An asparagine on one helix of cyclin-dependent kinase 2-interacting protein, from the leaf beetles (Chrysomelidae), lies at the heart of the site examined here. Its amide can both donate and accept hydrogen bonds, and the binder, a nanobody, meets it with backbone as well as an aromatic ring. All structures and effects on binding described here come from computation, not experiment.

Target sequence: MQNKTGTPSKFQPLQLPQSPVASSPNKNLTGSPRVVRDIAADLYNTIQSWNSFYINGAQIVKQIAILKADNMDVYSTELEEYTNALYTCVQGLKQCEEKLQLCKHQLCALQKVGRKLEPLFISLNINEIVDLVDIIVNSYVEEFKVKEIVLENIAHAKNKDEVMFFAACWTLQPNITDQINLKVEALLVETGHKKAS

Starting nanobody: QVQLQESGGGSVQAGGSLKLSCAASGRLSSDTPLGWFRQAPGQDREFVATIFIAGPTLYADSVKGRFTISRDNAKNTGYLQMNSLKPEDTAVYYCAAADGSVLRRTGDVDYWGQGTQVTVSS

This is the structural model for those sequences.
């Protein structure tokens, strides 16, 4: 549902100059290439959804940090409201992580059936595409663990340094690096969803 | 430059329901929270509910379980479904938005609507 809100602000696929069908070297995309292309689209759309929850969670952890800096020891209904909203963000991120793992699993199943060493699209065979997706998905699996730790601990932070640490952990996304973003772009270029710049 | 236009206010008897709408126009960021505040006669504006773009929500304790906030991001429109209305819900309801932050306190608000009257008779 939230596909347009999931686009990373720092990563935006370049616009295709024209319809993908206009210059395709393979006029008849059927079977495994079509399924792999569709799975790549699902993966990207899931990353867009992840980014929407990530952005909302970043807004929330900032407000938790501000609130706790003003009054570290007092329970407030406002803190409970923020914590509940952050929990919803983490549940959304969990669903995204599960969908990413499903994309990986689907590609692995196609890998076992096809076992071709020839490029499936431009330059990568099915094995290389699976390896690329595996790296991407594992980075999101590890980042989800960071998000869980932040949710579990940020409201209970004992001092300003701790609350700022948890807010930074959420915001910086230490496992979703520029290298991972480039690998996502490479997958989209390979599968025809984005034209090479 | 952002304009917020509320609709759906009116009069109902206690126990009734109303649905408010807030249509946003202008250069409102797609990441901007939308929300509702209300002001009863002689009172300060108080927080009612907020919804973030991805769907997470905040509710004031006084409305939790009775009010449901939602949004249609394609239409840039927020909604507040108000059920089991009580006379103390009588107020002018204001749509609100906040660029890039949580929308919980009146100080968070960057854009206000003009308000719509909700009256709940006993």
């Amino acid at each position: 549902m939230q596909n347009k809100t999931g686009t990373p602000s720092k990563f935006q696929p370049l616009q295709l100059p024209q319809s993908p069908v206009a210059s395709s070297p393979n006029k008849n995309l059927t079977g495994s290439p079509r399924v792999v292309r569709d799975i790549a689209a699902d993966l990207y759309n899931t990353i867009q959804s992840w980014n929407s929850f990530y952005i909302n969670g970043a807004q929330i952890v900032k407000q938790i940090a501000i609130l706790k800096a003003d009054n570290m020891d007092v329970y407030s209904t406002e803190l409970e409201e923020y914590t509940n909203a952050l929990y919803t963000c983490v549940q959304g991120l969990k669903q995204c992580e599960e969908k990413l793992q499903l994309c990986k699993h689907q590609l692995c199943a196609l890998q076992k059936v096809g076992r071709k060493l020839e490029p499936l699209f431009i330059s990568l065979n099915i094995n290389e595409i699976v390896d690329l997706v595996d790296i991407i998905v594992n980075s999101y699996v590890e980042e989800f663990k960071v998000k869980e730790i932040v949710l579990e601990n940020i409201a209970h932070a004992k001092n300003k340094d701790e609350v700022m640490f948890f807010a930074a952990c959420w915001t910086l996304q230490p496992n979703i690096t520029d290298q991972i973003n480039l690998k996502v772009e490479a997958l989209l270029v390979e599968t025809g969803h984005k034209k090479a710049s | 430059q952002v304009q917020l236009q509320e609709s759906g206010g009116g009069s109902v008897q206690a126990g009734g329901s109303l649905k408010l709408s807030c249509a946003a126009s202008g250069r409102l960021s797609s990441d901007t929270p939308l929300g509702w505040f209300r002001q009863a006669p002689g009172q300060d504006r108080e927080f009612v509910a907020t919804i973030f773009i991805a769907g997470p929500t905040l509710y004031a304790d006084s409305v939790k379980g009775r009010f449901t906030i939602s949004r249609d991001n394609a239409k840039n429109t927020g909604y507040l479904q108000m059920n089991s209305l009580k006379p103390e819900d009588t107020a002018v309801y204001y749509c609100a938005a906040a660029d890039g932050s949580v929308l919980r306190r009146t100080g968070d608000v960057d854009y206000w609507g003009q308000g719509t009257q909700v009256t709940v008779s006993s």

Residues are numbered sequentially along each chain, not by an antibody convention. The asparagine is target N56. In the binder's CDR2, F52 rests against target N56, Q59 and I60, while A54 lies on target S52 and F53 and hydrogen-bonds to N56 through its backbone. Binder P56 covers target T88 and C89, and binder L58 meets target E81 and Y82. In CDR3, V102 nestles among target Q59, I60, Q63 and Y82, and R104 and R105 form salt bridges with target E81 and E78, respectively. CDR1 offers a backbone hydrogen bond from D31 to target Q59.

Every replacement is made in the binder, and each variant is compared with the reference, the best design up to that point.

The first variant combines F52->W and P56->R in CDR2, and the predicted consequence for complex formation is a large loss. No reliable binding mode emerges. Tryptophan needs more room than phenylalanine against target N56, Q59 and I60, and arginine brings a long, charged chain to the uncharged patch at target T88 and C89. Either could be responsible, and the starting design remains the reference.

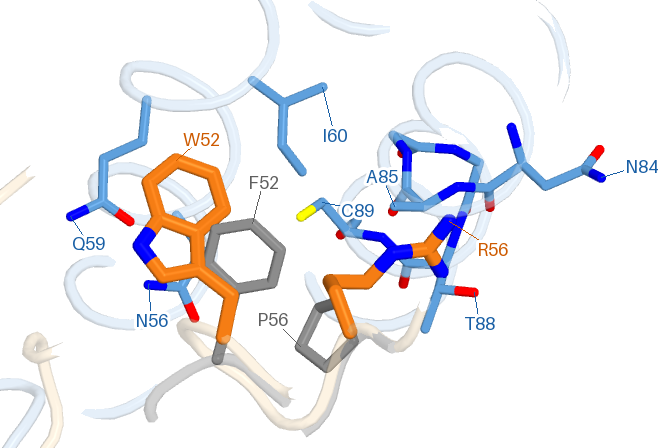
F52->W and P56->R laid onto the reference pose near target N56, Q59, I60, T88 and C89, with old side chains gray, new ones orange and target residues blue. Throughout, dashed lines are the polar contacts of just the one model drawn; the description keeps to bonds found in a majority of the models.

With P56->T and Y59->N, modelled engagement of the target wanes. The threonine hydrogen-bonds to target N56 and touches A85 and C89, but the contact with T88 goes, as does the backbone bond from binder A54 to target N56. Binder position 59 only grazes target E81 in either form. The new hydrogen bond may come at the expense of a loop shape that proline supports, and the pair is dropped.

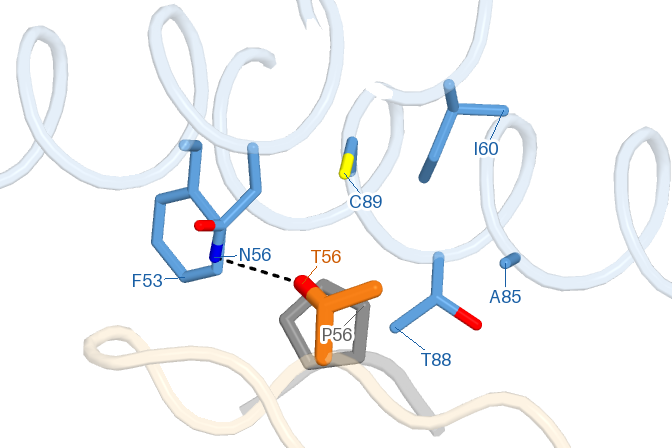
P56->T beside target N56, A85, T88 and C89.

Set against the reference, the variant bearing S30->D in CDR1 and I53->V in CDR2 is predicted to be superior in binding. The pose shifts. Where the serine had no lasting contact, D30 lies against target P13 and I55 and makes a backbone hydrogen bond to N56. Binder position 53 gives up its contact with target T5 and also bonds to N56 through its backbone. Fuller pairing of that amide plausibly explains the gain, although neither replacement can be credited alone. This variant becomes the reference.

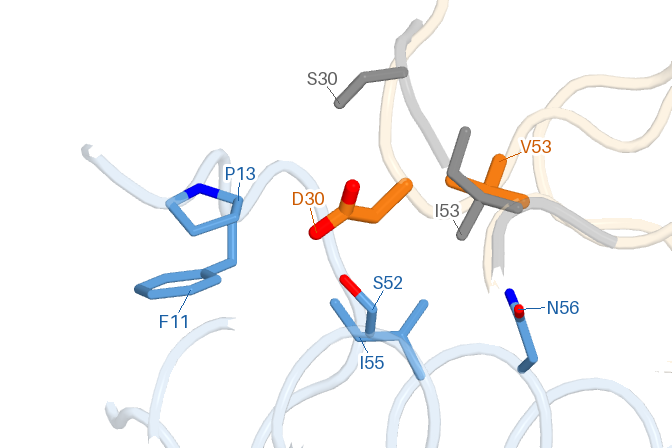
S30->D and I53->V, with the old binder laid onto the new pose, near target P13, S52, I55 and N56.

Swap in D30->E and P33->S, both in CDR1, and the nanobody is expected to bind more weakly. Glutamate keeps the charge but merely brushes target I55, losing the contact with P13 and the backbone bond to N56. Binder V53 loses its bond to N56 too, and binder P56 leaves target A85. Position 33 stays marginal to target Q59. The longer acid may fit poorly, or the loop may miss its proline; neither change is kept.

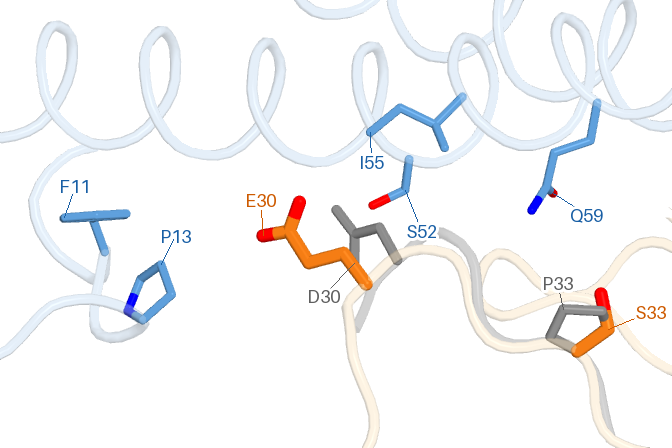
D30->E and P33->S near target P13, I55 and Q59.

For D99->T in CDR3, the computed effect on complex formation is a gain. Neither residue makes a persistent contact with the target, so the contacts do not explain the result. Removing a negative charge might suit the loop's conformation or its approach to an acidic surface. T99 joins the reference.

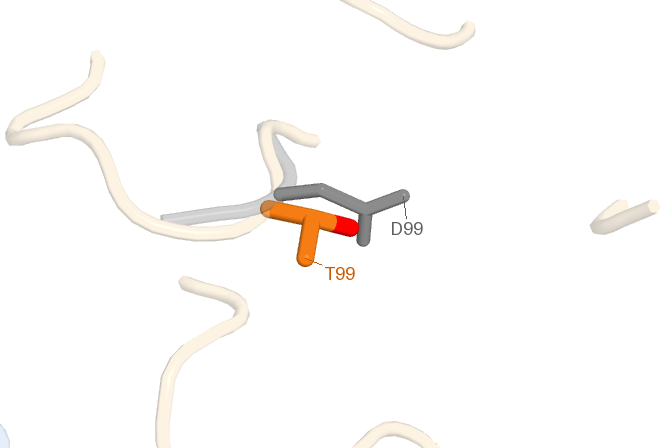
D99->T, with no target residue near enough to be drawn.

Predicted engagement falls sharply with P56->A in CDR2 and S101->G in CDR3. Alanine still meets target A85 and T88 but no longer reaches C89, and binder D30 slips off target I55. Glycine preserves the backbone hydrogen bond that the serine made to target Q59. Both replacements remove atoms and give the backbone more freedom, so looser loops may compound the thinner packing. The reference is unchanged.

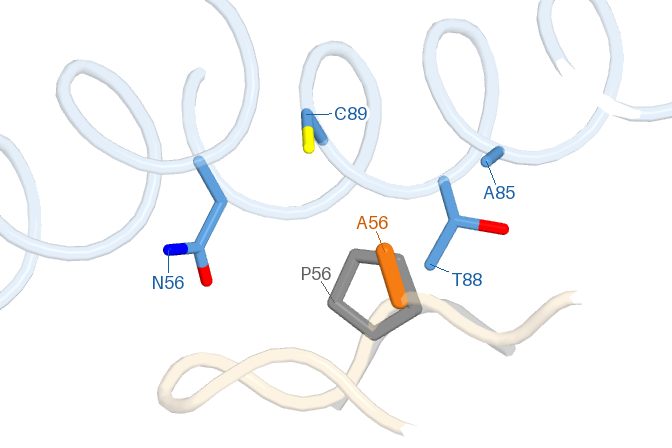
P56->A beside target N56, A85, T88 and C89.

The variant with F52->Y and S101->T is compared next, and its modelled binding is far inferior. It has no dependable pose. Both changes look conservative, yet one adds a hydroxyl to the ring lying against target N56, Q59 and I60, and the other adds a branch beside the backbone bond to Q59. This pairing cannot separate their effects, and it is discarded.

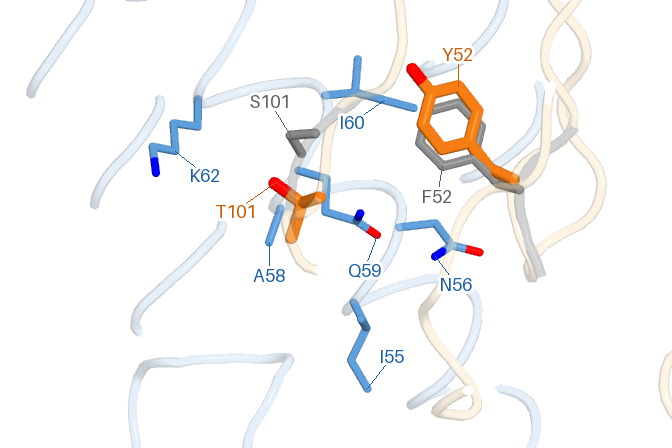
F52->Y and S101->T laid onto the reference pose near target N56, Q59, I60 and K62.

Introduce F52->A together with R105->L in CDR3, and the result is a much weaker predicted binder. The model cannot place it with confidence. Alanine removes the ring that covers target N56, Q59 and I60, while leucine cannot form the salt bridge to target E78. Packing and charge pairing are sacrificed together, and the reference stands.

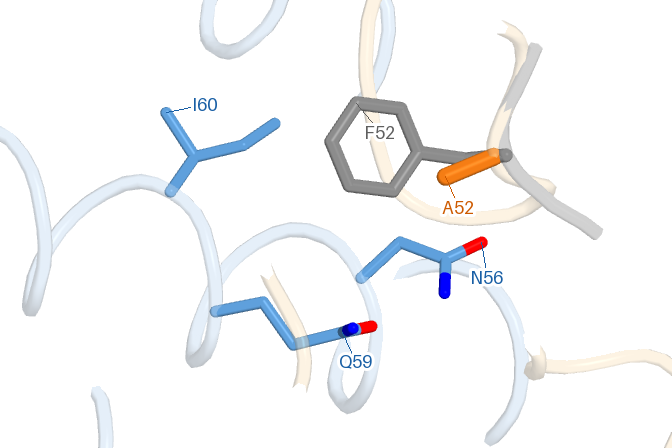
F52->A laid onto the reference pose beside target N56, Q59 and I60.

Pairing F52->A with A54->F brings a large computed loss in complex formation, with no well-defined arrangement of the partners. CDR2 still has a phenylalanine, but it now occupies the spot where a methyl group sat against target S52 and F53. Moving the ring probably leaves a hollow in one place and crowding in another. The variant is set aside.

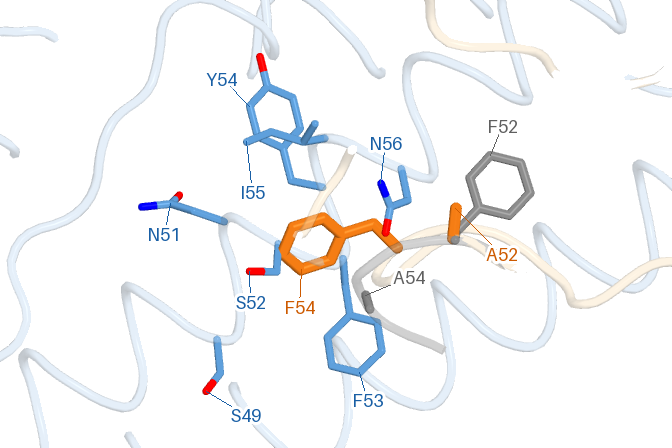
F52->A and A54->F laid onto the reference pose near target S52, F53, I55 and N56.

Under D30->F and F52->N, engagement is predicted to decline steeply, and no trustworthy pose is found. A bulky ring replaces the short acid beside target I55 and N56, while a small amide replaces the ring against target I60. Asparagine might seem a good partner for the target's own amides, but it offers little nonpolar surface. Both replacements are left behind.

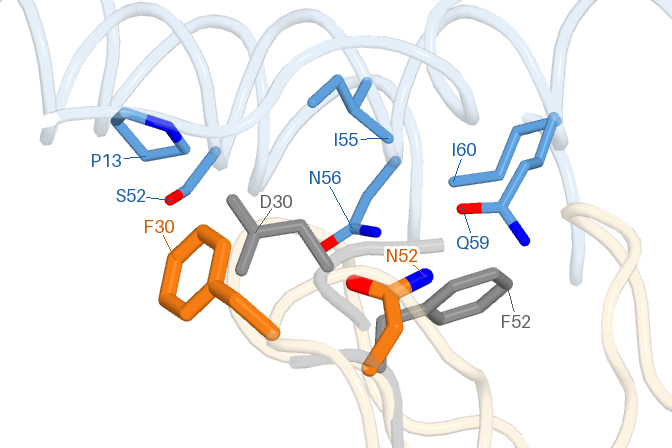
D30->F and F52->N laid onto the reference pose near target P13, I55, N56, Q59 and I60.

Against the reference, the variant carrying F52->L and V102->H proves far inferior in computed binding. The nanobody adopts a different pose, with L52 on target E78 and Y82, and H102 against target L67, Y75 and E78, hydrogen-bonding to Y75. Both positions abandon target Q59 and I60, which they previously shared. The new contacts apparently do not repay the loss of that joint nonpolar patch, so the reference is retained.

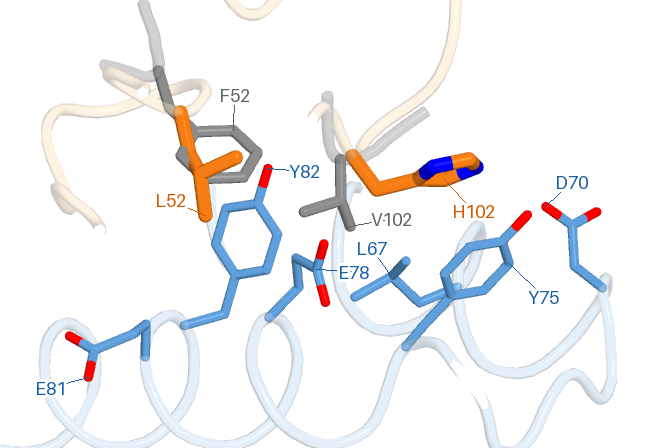
F52->L and V102->H, with the old binder laid onto the new pose, near target L67, Y75, E78 and Y82.

Put D31->S and P33->V into CDR1, and the expected binding weakens. Serine maintains the backbone hydrogen bond to target Q59 but loses the aspartate's contact with target S9. Valine, like proline, scarcely reaches Q59, and binder D30 parts from target I55. A small change in loop shape would account for this, and neither replacement is adopted.

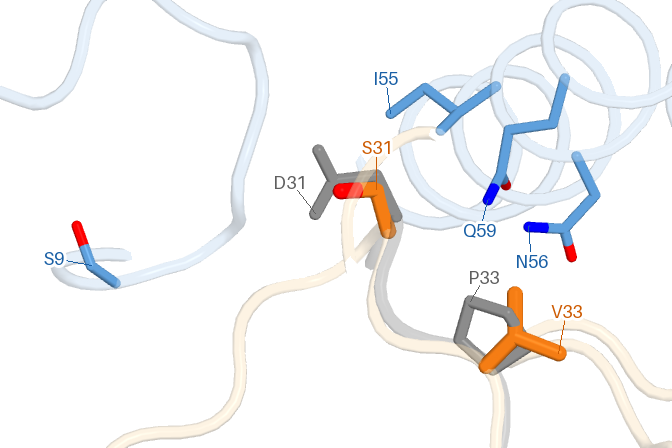
D31->S and P33->V near target S9, I55, N56 and Q59.

On its own, S29->V in CDR1 causes a large predicted loss in complex formation. Position 29 has no stable target contact before or after, but neighboring D30 loses both its packing on target I55 and its backbone bond to N56. The bond from binder S101 to target Q59 also disappears. The small, polar serine seems to act indirectly, by letting the loop sit properly, and it stays.

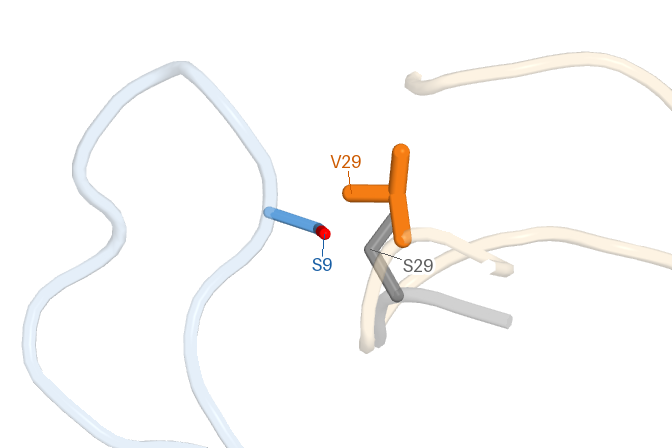
S29->V, with the old binder laid onto the new pose, near target S9.

With F52->Y alone, modelled engagement drops steeply and no credible pose remains. A single added hydroxyl is therefore enough, without the earlier change at binder S101. The space by target N56, Q59 and I60 probably offers it neither room nor a suitable hydrogen-bonding partner. Phenylalanine is kept.

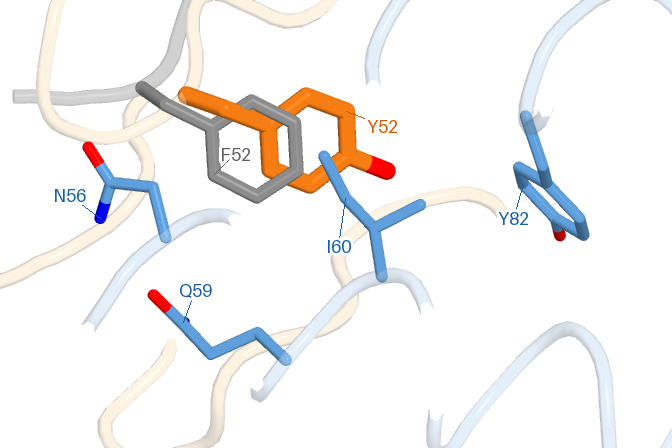
F52->Y laid onto the reference pose beside target N56, Q59, I60 and Y82.

The S29->L variant is far inferior to the reference in predicted binding, and its placement on the target is uncertain. Leucine lacks valine's branch next to the backbone, so that feature alone is unlikely to explain both results. Added nonpolar bulk or loss of the serine hydroxyl fits both, and S29 again remains.

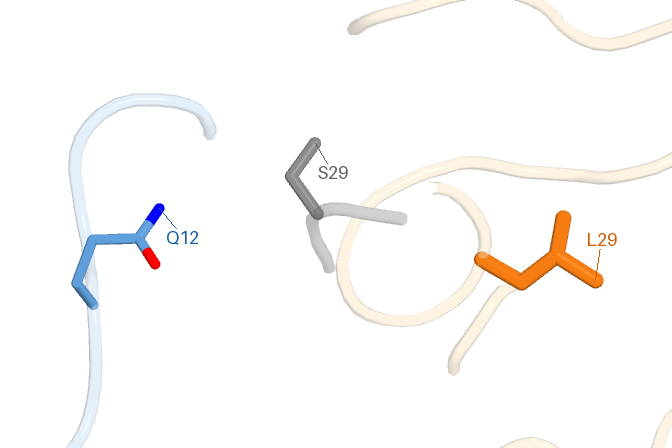
S29->L laid onto the reference pose near target Q12.

Swap in V53->W in CDR2 and G107->S in CDR3, and the nanobody ends up a stronger predicted binder. Tryptophan preserves the backbone hydrogen bond to target N56 without adding steady packing of its own, and position 107 stays clear of the target. The visible gain is at binder D30, which now touches and hydrogen-bonds to target S52. Either replacement might settle the loops in a way that allows this. Both enter the reference.

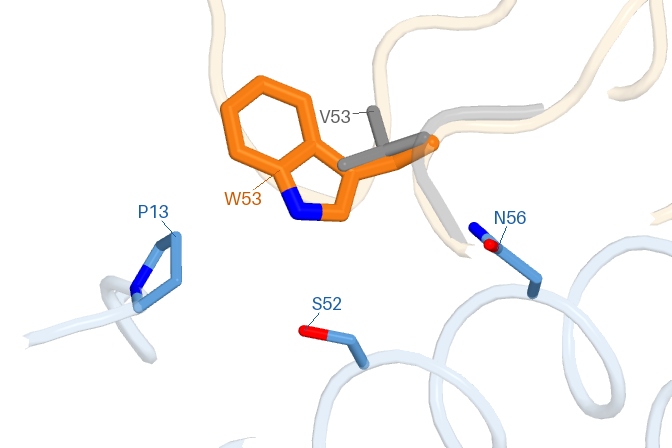
V53->W near target P13, S52 and N56.

For A54->V in CDR2, the computed consequence for complex formation is a large loss. Valine keeps the contacts with target S52 and F53 and the backbone bond to N56, and now also presses on N56. Binder K64 even gains a salt bridge to target E81. However, binder D30 leaves target I55, binder F52 leaves target Q59, and binder P56 leaves target C89. The extra methyl groups appear to wedge the surfaces apart, and alanine is retained.

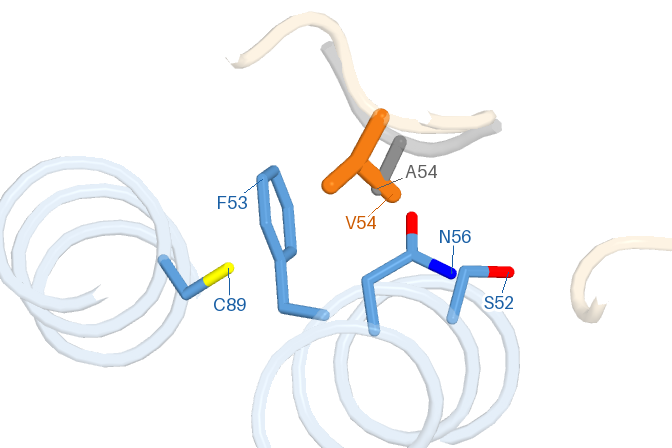
A54->V beside target S52, F53, N56 and C89.

The best design overall carries S30->D, I53->W (by way of valine), D99->T and G107->S. Its interface is modelled with confidence, and its predicted binding is far better than that of the starting nanobody.

Final nanobody: QVQLQESGGGSVQAGGSLKLSCAASGRLSDDTPLGWFRQAPGQDREFVATIFWAGPTLYADSVKGRFTISRDNAKNTGYLQMNSLKPEDTAVYYCAAATGSVLRRTSDVDYWGQGTQVTVSS

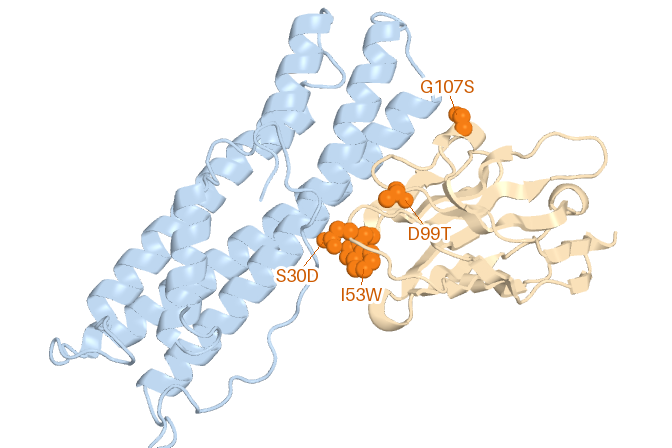
The whole final complex, with the target pale blue, the binder pale orange and side chains that differ from the start shown as orange spheres.

On this target, the predictions favor a binder that surrounds target N56 with backbone hydrogen bonds, here from positions 30, 53 and 54, and meets target Q59 in the same way from positions 31 and 101. The side chains that go with this arrangement are phenylalanine at binder position 52, a small alanine at 54, proline at 56 against target A85, T88 and C89, and a short aspartate at 30 against target P13, S52 and I55. Position 53 accepts residues as different as valine and tryptophan, and neutral threonine is preferred to aspartate at 99. Binder L58 and V102 pack on target Y82, while R104 and R105 complement target E81 and E78, although none of these is tested in isolation.

The clearest things to avoid, in these models, are a hydroxyl on the ring at binder position 52, extra bulk at 54 and a larger nonpolar residue at 29. Variants that replace the proline at 33 or 56 also fare worse, though always alongside another change. The predictions favor preserving the close fit around target N56 over adding a contact that disturbs it.